A site made of a partly greasy helix and the exposed edge of a β-sheet poses a double chemical problem. Nonpolar side chains need covering, while backbone groups and nearby charges need partners to replace the water a binder pushes away. Ribosome-binding factor A presents such a site, and the binder here is a 63-residue minibinder with two helices joined by a loop. All structures and outcomes below come from a structure prediction model, so real binding may differ.

Target sequence: MKNNPRISRINDEILKELSQIIRGELKDPRIGSMTSVVRAETTPDLKYCKVYVSVLGNDEEKNSVMQGLKNATGFIRRLVAQRVNLRITPEFTFKLDESAEYAIHMEQLLRKISKDLKEKEANEGEE

Starting binder: SREIRREIRRYLRIAERLMRNREEAIDRYERGGLDNPEILERLRAIYRLYANARRQFIRLLSQ

The two are predicted to dock like this:
Amino acid sequence: MKNNPRISRINDEILKELSQIIRGELKDPRIGSMTSVVRAETTPDLKYCKVYVSVLGNDEEKNSVMQGLKNATGFIRRLVAQRVNLRITPEFTFKLDESAEYAIHMEQLLRKISKDLKEKEANEGEE
Amino acid sequence: SREIRREIRRYLRIAERLMRNREEAIDRYERGGLDNPEILERLRAIYRLYANARRQFIRLLSQ
Repeated sequence: MKNNPRISRINDEILKELSQIIRGELKDPRIGSMTSVVRAETTPDLKYCKVYVSVLGNDEEKNSVMQGLKNATGFIRRLVAQRVNLRITPEFTFKLDESAEYAIHMEQLLRKISKDLKEKEANEGEE
Repeated sequence: SREIRREIRRYLRIAERLMRNREEAIDRYERGGLDNPEILERLRAIYRLYANARRQFIRLLSQ
């Protein structure tokens, strides 16, 4: 359910700490200047947390940042474990946020559906 | 057709979910004092893209 206030609060706490860590506590300062944390999805058993990040830059720079985050996952988890009061600290997986690309896909689909509906109406009217 | 209307409703639900995710992220950044205008601008731009898609899906369903 979208209505688990405990998990929602945990996600908020995790996101706050991840934003701080990524912004200024990683060895590679370029990651912090290019990356923002968008949302987190923590499983109810607290074992896993998927973190979506928005990365500035071209595809090469995005791939470099994502590899840097993957390499830093253990360090990030250790810091979260120290700062967020959880029984279990989840394993983090970082995902690139590609919602803008998906929105473009939706607009393209809308145009196709609208075109198909207009063509059907025109053909029926010509009978 | 019923198949087309079903797909429109599916995409409508997806757009609404993605809009809510962006609203929650914007709230977190504004409340948390992370005042990076570029981050907020990007989140709001994506929200508007899905809001536009949502309006168009609703219009198609009313036809």

Each variant mutates the best design so far and is compared with it.

## Variant 1: Y11L, R22M, Y50F

Y11L, R22M and Y50F are predicted to be tolerated, with no net change, so the starting design stays. In the binder's first helix, Leu11 loosens tyrosine's packing on target Met106 and Leu109, and Met22 gives up a salt bridge to target Asp97. In the second helix, Phe50 loses tyrosine's backbone hydrogen bonds but still packs on target Ser99, Tyr102, Ala103 and Met106, suggesting that the ring matters more than the hydroxyl.

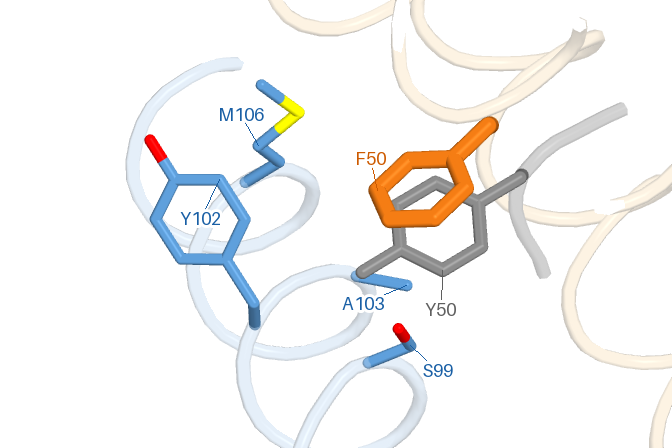
Y50F beside target Ser99, Tyr102, Ala103 and Met106, with the old side chain gray, the new one orange and the target's residues blue. The close-ups each come from a single predicted structure, whose polar contacts are dashed; only those that persist from model to model count as bonds in the text.

## Variant 2: R28K, Y29R, E38S

The predicted effect of R28K, Y29R and E38S is negative, and the model cannot place this binder reliably. Late in the binder's first helix, Arg28 and Tyr29 originally hydrogen-bond to the backbone of target Val38 and Val37, while Glu38 in the second helix only grazes target Leu56. Disturbing the bonds to the strand may be the cost.

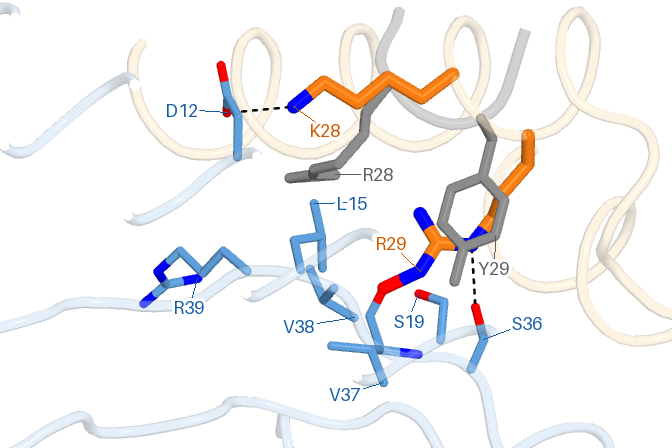
Y29R and R28K near target Leu15, Val37 and Val38.

## Variant 3: N21E, F57M

N21E with F57M is expected to hurt. In the starting binder, Asn21 in the first helix rests on target Arg39, and Phe57 in the second covers target Met106 and Leu110. No trustworthy pose emerges for the variant, so contacts cannot explain the decline.

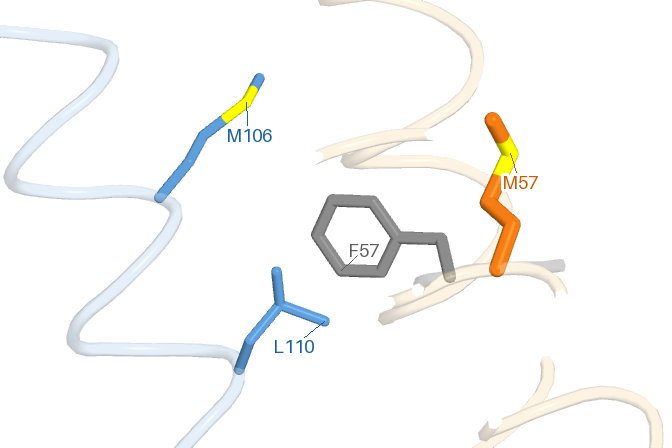
F57M laid onto the earlier design's pose, beside target Met106 and Leu110.

## Variant 4: I4V, L34I, E38D

With I4V, L34I and E38D, the modelled interface deteriorates. Binder Ile4 originally packs on target Leu117, while the binder's loop residue Leu34 and nearby Glu38 only skim the surface. These chemically mild changes leave the pose uncertain, and the cause is unclear.

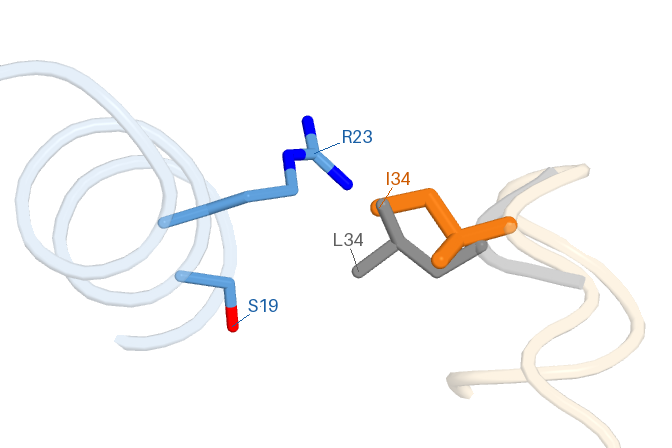
L34I laid onto the earlier design's pose, near target Ser19 and Arg23.

## Variant 5: Y50F, A53N

Y50F and A53N are predicted to be advantageous, and both are carried forward. Binder Phe50 keeps the ring's packing. One turn along, Ala53 packs only on target Met106, whereas Asn53 also reaches Leu110 and hydrogen-bonds to the backbone of Ala103. The amide plausibly takes over a job of the lost hydroxyl, though neither mutation is tested alone.

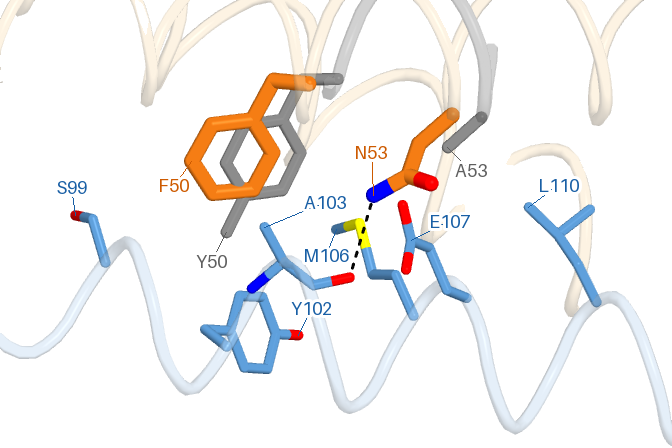
Y50F and A53N against target Ser99, Tyr102, Ala103, Met106 and Leu110.

## Variant 6: N36Q, E38D

The modelled interface deteriorates with N36Q and E38D. In the binder's loop, Asn36 hydrogen-bonds to the backbone of target Ser33, but the longer Gln36 merely brushes target Ser19 and Arg23. The shorter Asp38 loses its faint contact with target Leu56. Both keep their functional group, so reach may be the problem.

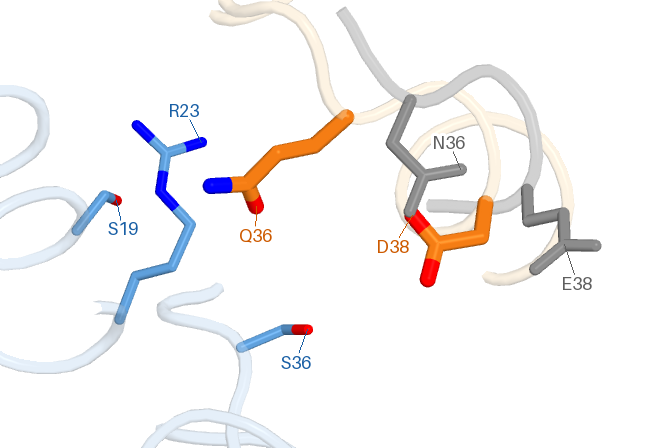
N36Q and E38D near target Ser19, Arg23 and Ser36, with the old binder laid onto the new pose.

## Variant 7: E38K, F50I

E38K and F50I have a negative predicted effect. Binder Lys38 grazes target Leu56 just as glutamate does. Ile50, however, retains only light contact with target Ser99 and Ala103, leaving Tyr102 and Met106 behind. A short, branched side chain probably cannot span the patch that the ring covers.

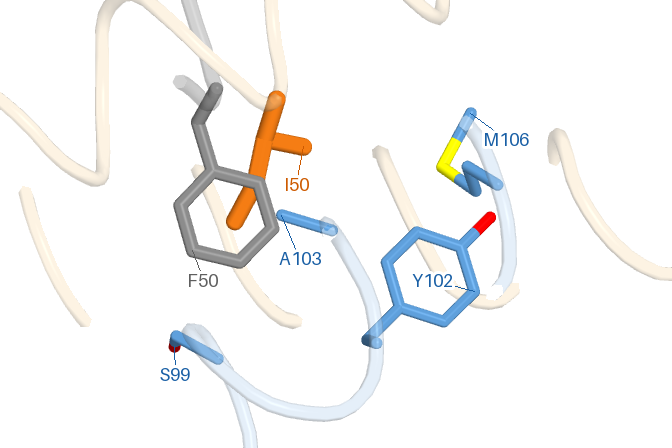
F50I facing target Ser99, Tyr102, Ala103 and Met106.

## Variant 8: I14K, D35I, F57M

I14K, D35I and F57M are expected to make little difference and are not kept. In the binder's first helix, Lys14 trades isoleucine's packing on target Met106 for a hydrogen bond to Tyr102, on which it still rests. Ile35 in the loop remains peripheral, and Met57 keeps target Leu110 but not Met106. Position 14 appears to accept polar chemistry.

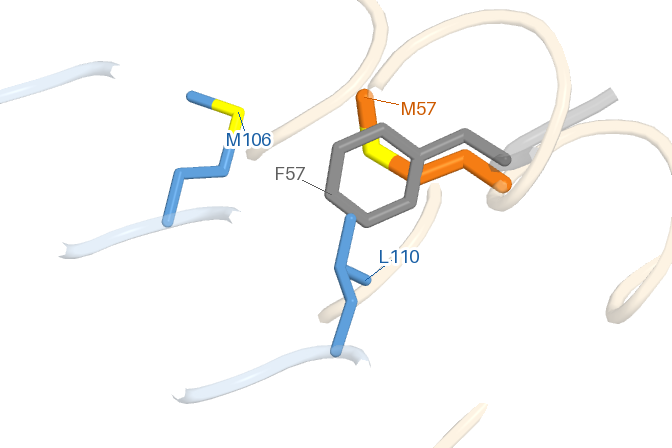
F57M beside target Met106 and Leu110.

## Variant 9: Y11D, D35E, L60F

Y11D, D35E and L60F are predicted to be damaging. Binder Glu35 makes no lasting contact, and Phe60, late in the second helix, packs on target Ile113 as leucine does. Asp11 loses tyrosine's packing on target Met106 and Leu109. A small, charged group beside these greasy residues is the likeliest culprit.

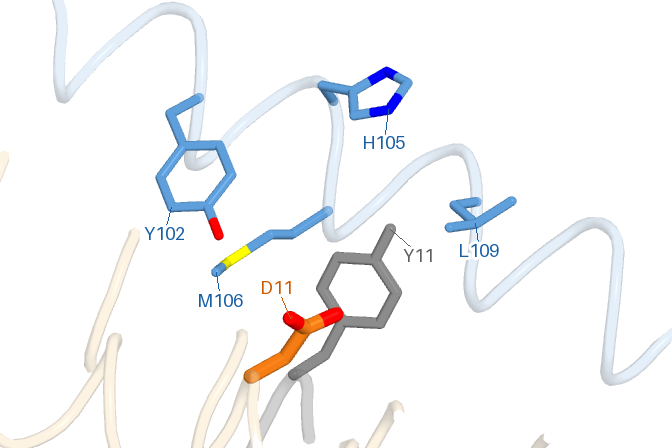
Y11D near target Tyr102, Met106 and Leu109.

## Variant 10: E38V, L49F, Q56M

The combination of E38V, L49F and Q56M is expected to hurt. Along the binder's second helix, Val38 now packs on target Leu56, Phe49 extends from target Ala103 to Glu107, and Met56 stays on Leu110. Yet binder Asn53 loses its backbone hydrogen bond and its packing on target Leu110. The added nonpolar surface may come at the expense of a well-seated neighbor.

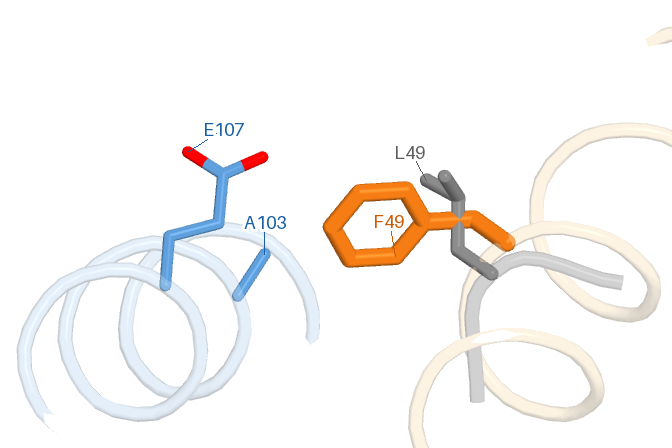
L49F beside target Ala103 and Glu107.

## Variant 11: Y11L, R28A, G32L

With Y11L, R28A and G32L, the modelled interface improves greatly, and this becomes the best design so far. Binder Leu11 keeps target Leu109 but lets go of Met106. Ala28 surrenders arginine's bonds to the backbone of target Val37 and Val38 and most of its contact with Leu15. At the end of the binder's first helix, Leu32 packs on target Asp12 and Leu15, which glycine cannot reach. Leucine may cover this spot better than the flexible arginine, but the three mutations share the credit.

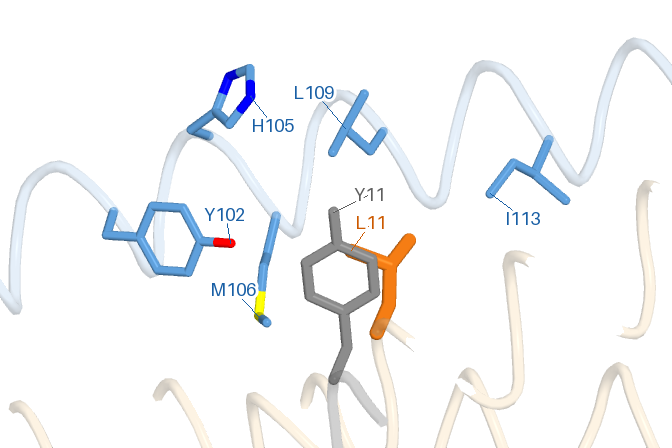
Y11L among target Tyr102, Met106, Leu109 and Ile113.

## Variant 12: I39G, F57A

I39G and F57A are expected to help, and both are kept. These truncations in the binder's second helix nearly erase the packing of position 39 on target Ser36 and of position 57 on target Leu110. Elsewhere, binder Leu11 gains target Leu110, and binder Asn36 hydrogen-bonds to target Arg23. Less bulk may let the binder settle differently, as the mutated residues' own contacts do not explain the gain.

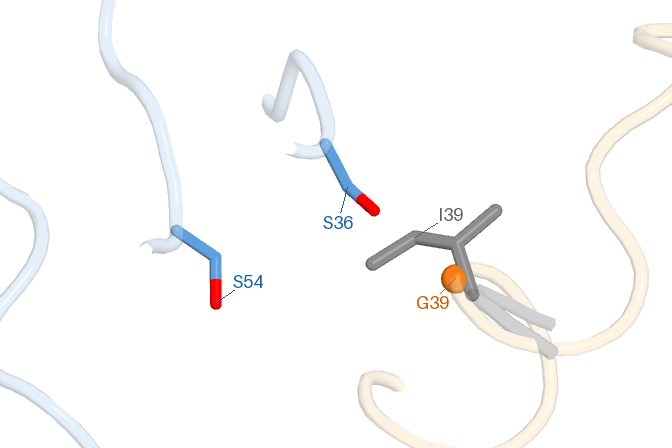
I39G near target Ser36 and Ser54.

## Variant 13: R10T, F50I, Q63N

The predicted effect is negative for R10T, F50I and Q63N. Binder position 10 has no stable contact before or after, and terminal position 63 loses only faint ones. Ile50 again abandons the ring's packing and just grazes target Ala103. With variant 7, this suggests that position 50 needs more than hydrophobicity.

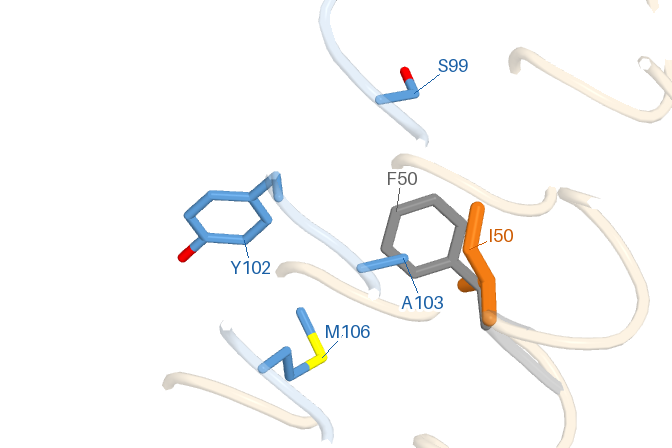
F50I opposite target Ser99, Tyr102, Ala103 and Met106.

## Variant 14: R42I, N53Y

R42I and N53Y are predicted to be severely damaging. In the binder's second helix, Arg42 hydrogen-bonds to target Ser54 and lies on Leu56, whereas Ile42 packs on target Met34, Thr35 and Ser36 instead. Tyr53 preserves asparagine's packing but loses the bond to the backbone of target Ala103. Packing seems a poor substitute for these hydrogen bonds, although their separate costs are unknown.

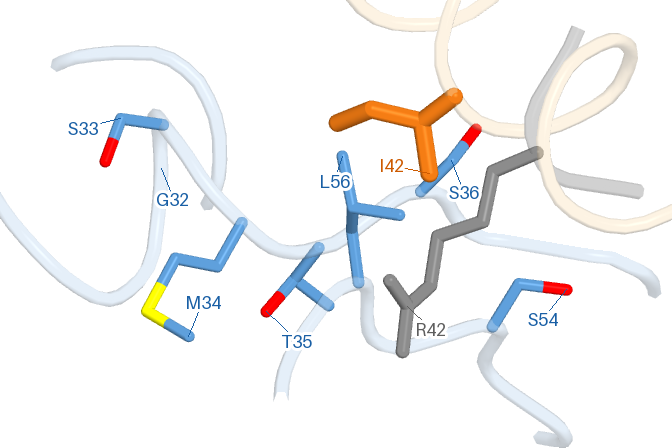
R42I near target Met34, Thr35, Ser36, Ser54 and Leu56.

## Variant 15: I14D, R22M, L43F

The modelled interface improves with I14D, R22M and L43F, and all three are carried forward. Binder Asp14 leaves target Met106 but hydrogen-bonds to Tyr102. Met22 gives up the salt bridge with target Asp97 while removing a positive charge close to target Arg39. In the second helix, Phe43 covers target Ser36 as well as leucine's partner, Val38. A new bond, less repulsion and broader packing could each contribute.

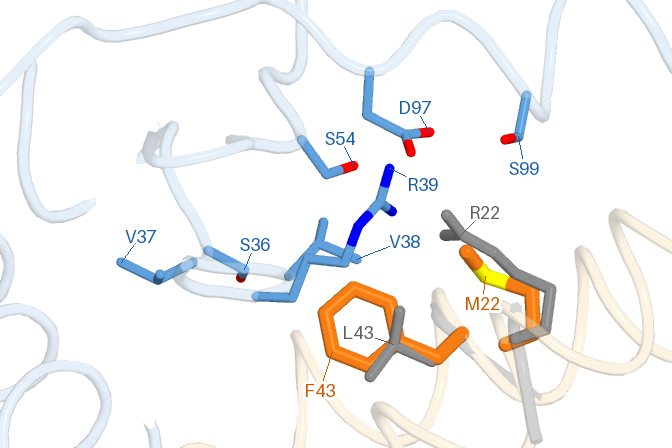
R22M and L43F beside target Ser36, Val38, Arg39, Asp97 and Ser99.

## Variant 16: E7D, L18K, F50W

E7D, L18K and F50W are expected to hurt. In the binder's first helix, Asp7 loses already marginal contacts, and Lys18 loosens leucine's packing on target Tyr102. Trp50 keeps most of the ring's partners and hydrogen-bonds to the backbone of target Ser99, but binder Asp14 loses Tyr102 altogether. The larger ring or the new charge may unsettle the group around that tyrosine.

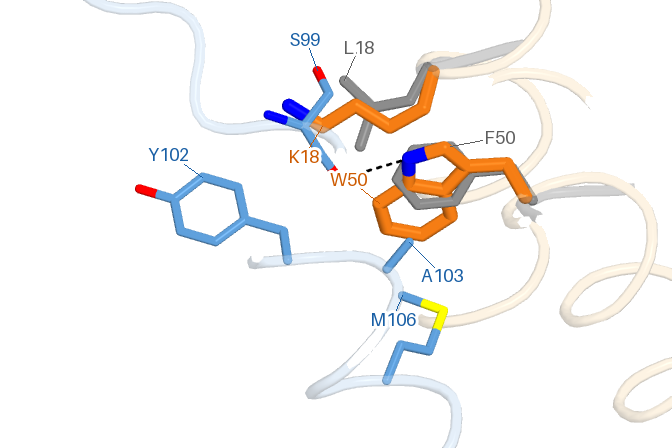
F50W and L18K around target Ser99, Tyr102, Ala103 and Met106.

## Variant 17: L32G, L34G, L49K

L32G, L34G and L49K have a strongly negative predicted effect. The binder's new glycines give up packing on target Asp12, Leu15 and Lys16, and probably make the loop more flexible. Lys49 moves from target Ala103 to Glu107, close to the like charge of Arg111. The whole pose shifts, and binder Asp14 loses target Tyr102, suggesting that at least some of these leucines help seat the binder.

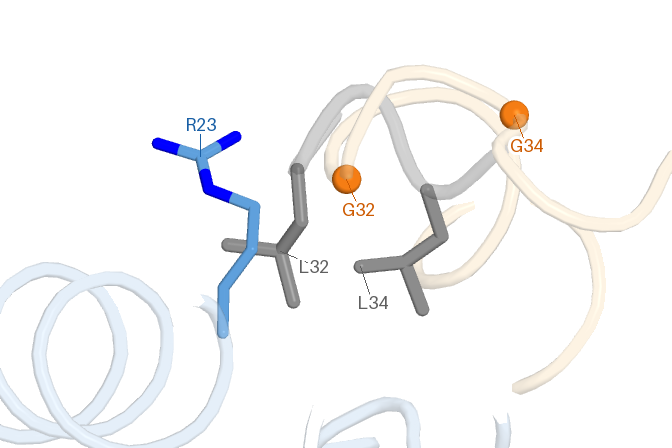
L32G and L34G near target Arg23, with the old binder laid onto the new pose.

## Variant 18: N21E, L34I

N21E and L34I are predicted to be tolerated, without a gain, and are not kept. Binder Glu21 turns a glancing contact with target Arg39 into a salt bridge, but sits near the negative Asp97, which may cancel the benefit. Ile34 adds target Leu15 and Ser19 to leucine's contact with Lys16, while binder Leu32 slips off Leu15.

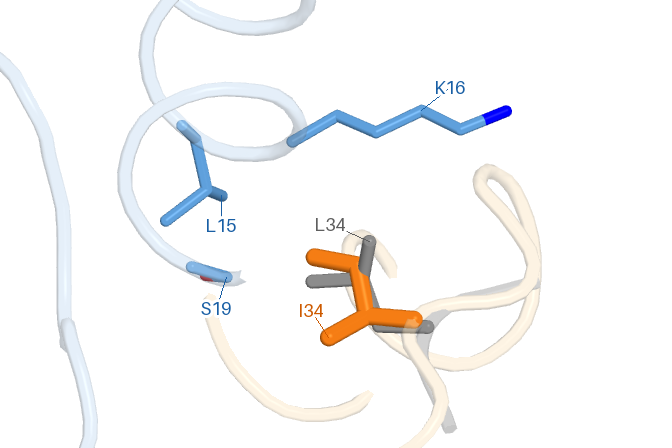
L34I against target Leu15, Lys16 and Ser19.

## Variant 19: A15R, N53R

With A15R and N53R, the modelled interface deteriorates sharply. In the binder's first helix, Arg15 packs on target Met106 as alanine does, but brings charge to a nonpolar spot. Arg53 gains a salt bridge with target Glu107 while losing Met106 and the backbone bond to Ala103. As in variant 14, a small amide seems to fit better than a large side chain.

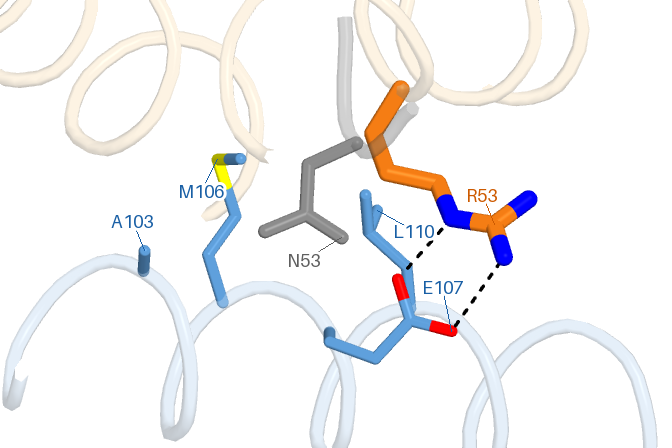
N53R beside target Ala103, Met106, Glu107 and Leu110.

## What this target wants from a binder

The best design overall is variant 15, which carries Y11L, I14D, R22M, R28A, G32L, I39G, L43F, Y50F, A53N and F57A. Its predicted interface is confident and far better than that of the starting design.

Final binder: SREIRREIRRLLRDAERLMRNMEEAIDAYERLGLDNPEGLERFRAIYRLFANNRRQAIRLLSQ

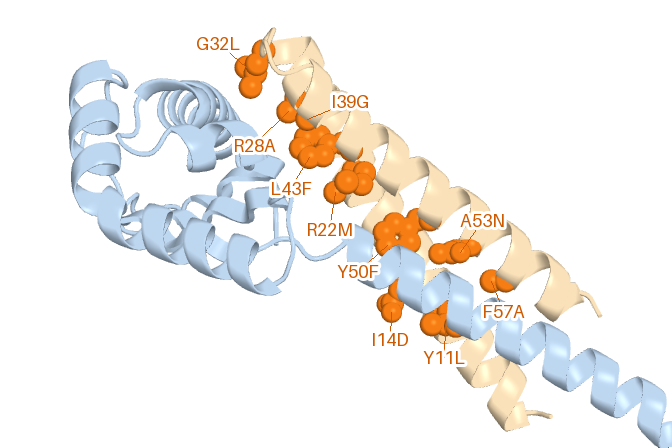
The final complex, with the target pale blue, the binder pale orange and the side chains that differ from the start as orange spheres.

Against the target helix bearing Tyr102, Met106 and Leu110, the predictions favor phenylalanine at binder position 50 and asparagine at 53, bonded to the backbone of target Ala103. Nonpolar binder residues at 8, 11, 15, 18 and 49 surround them, while Asp14 offers target Tyr102 a polar partner.

On the target's strands, they favor binder Tyr29 and Arg42 for hydrogen bonding and Phe43 for packing. Around target Leu15 and Lys16, they favor aliphatic side chains at binder positions 32 and 34, with Asn36 nearby. Positions 39 and 57 can be small, and 22 can be neutral.

The predictions disfavor isoleucine at binder position 50, large residues at 53, glycines at 32 and 34 together, and new charges at 11, 15, 18 or 49. Since every mutation comes with others, these preferences are inferences from combined changes.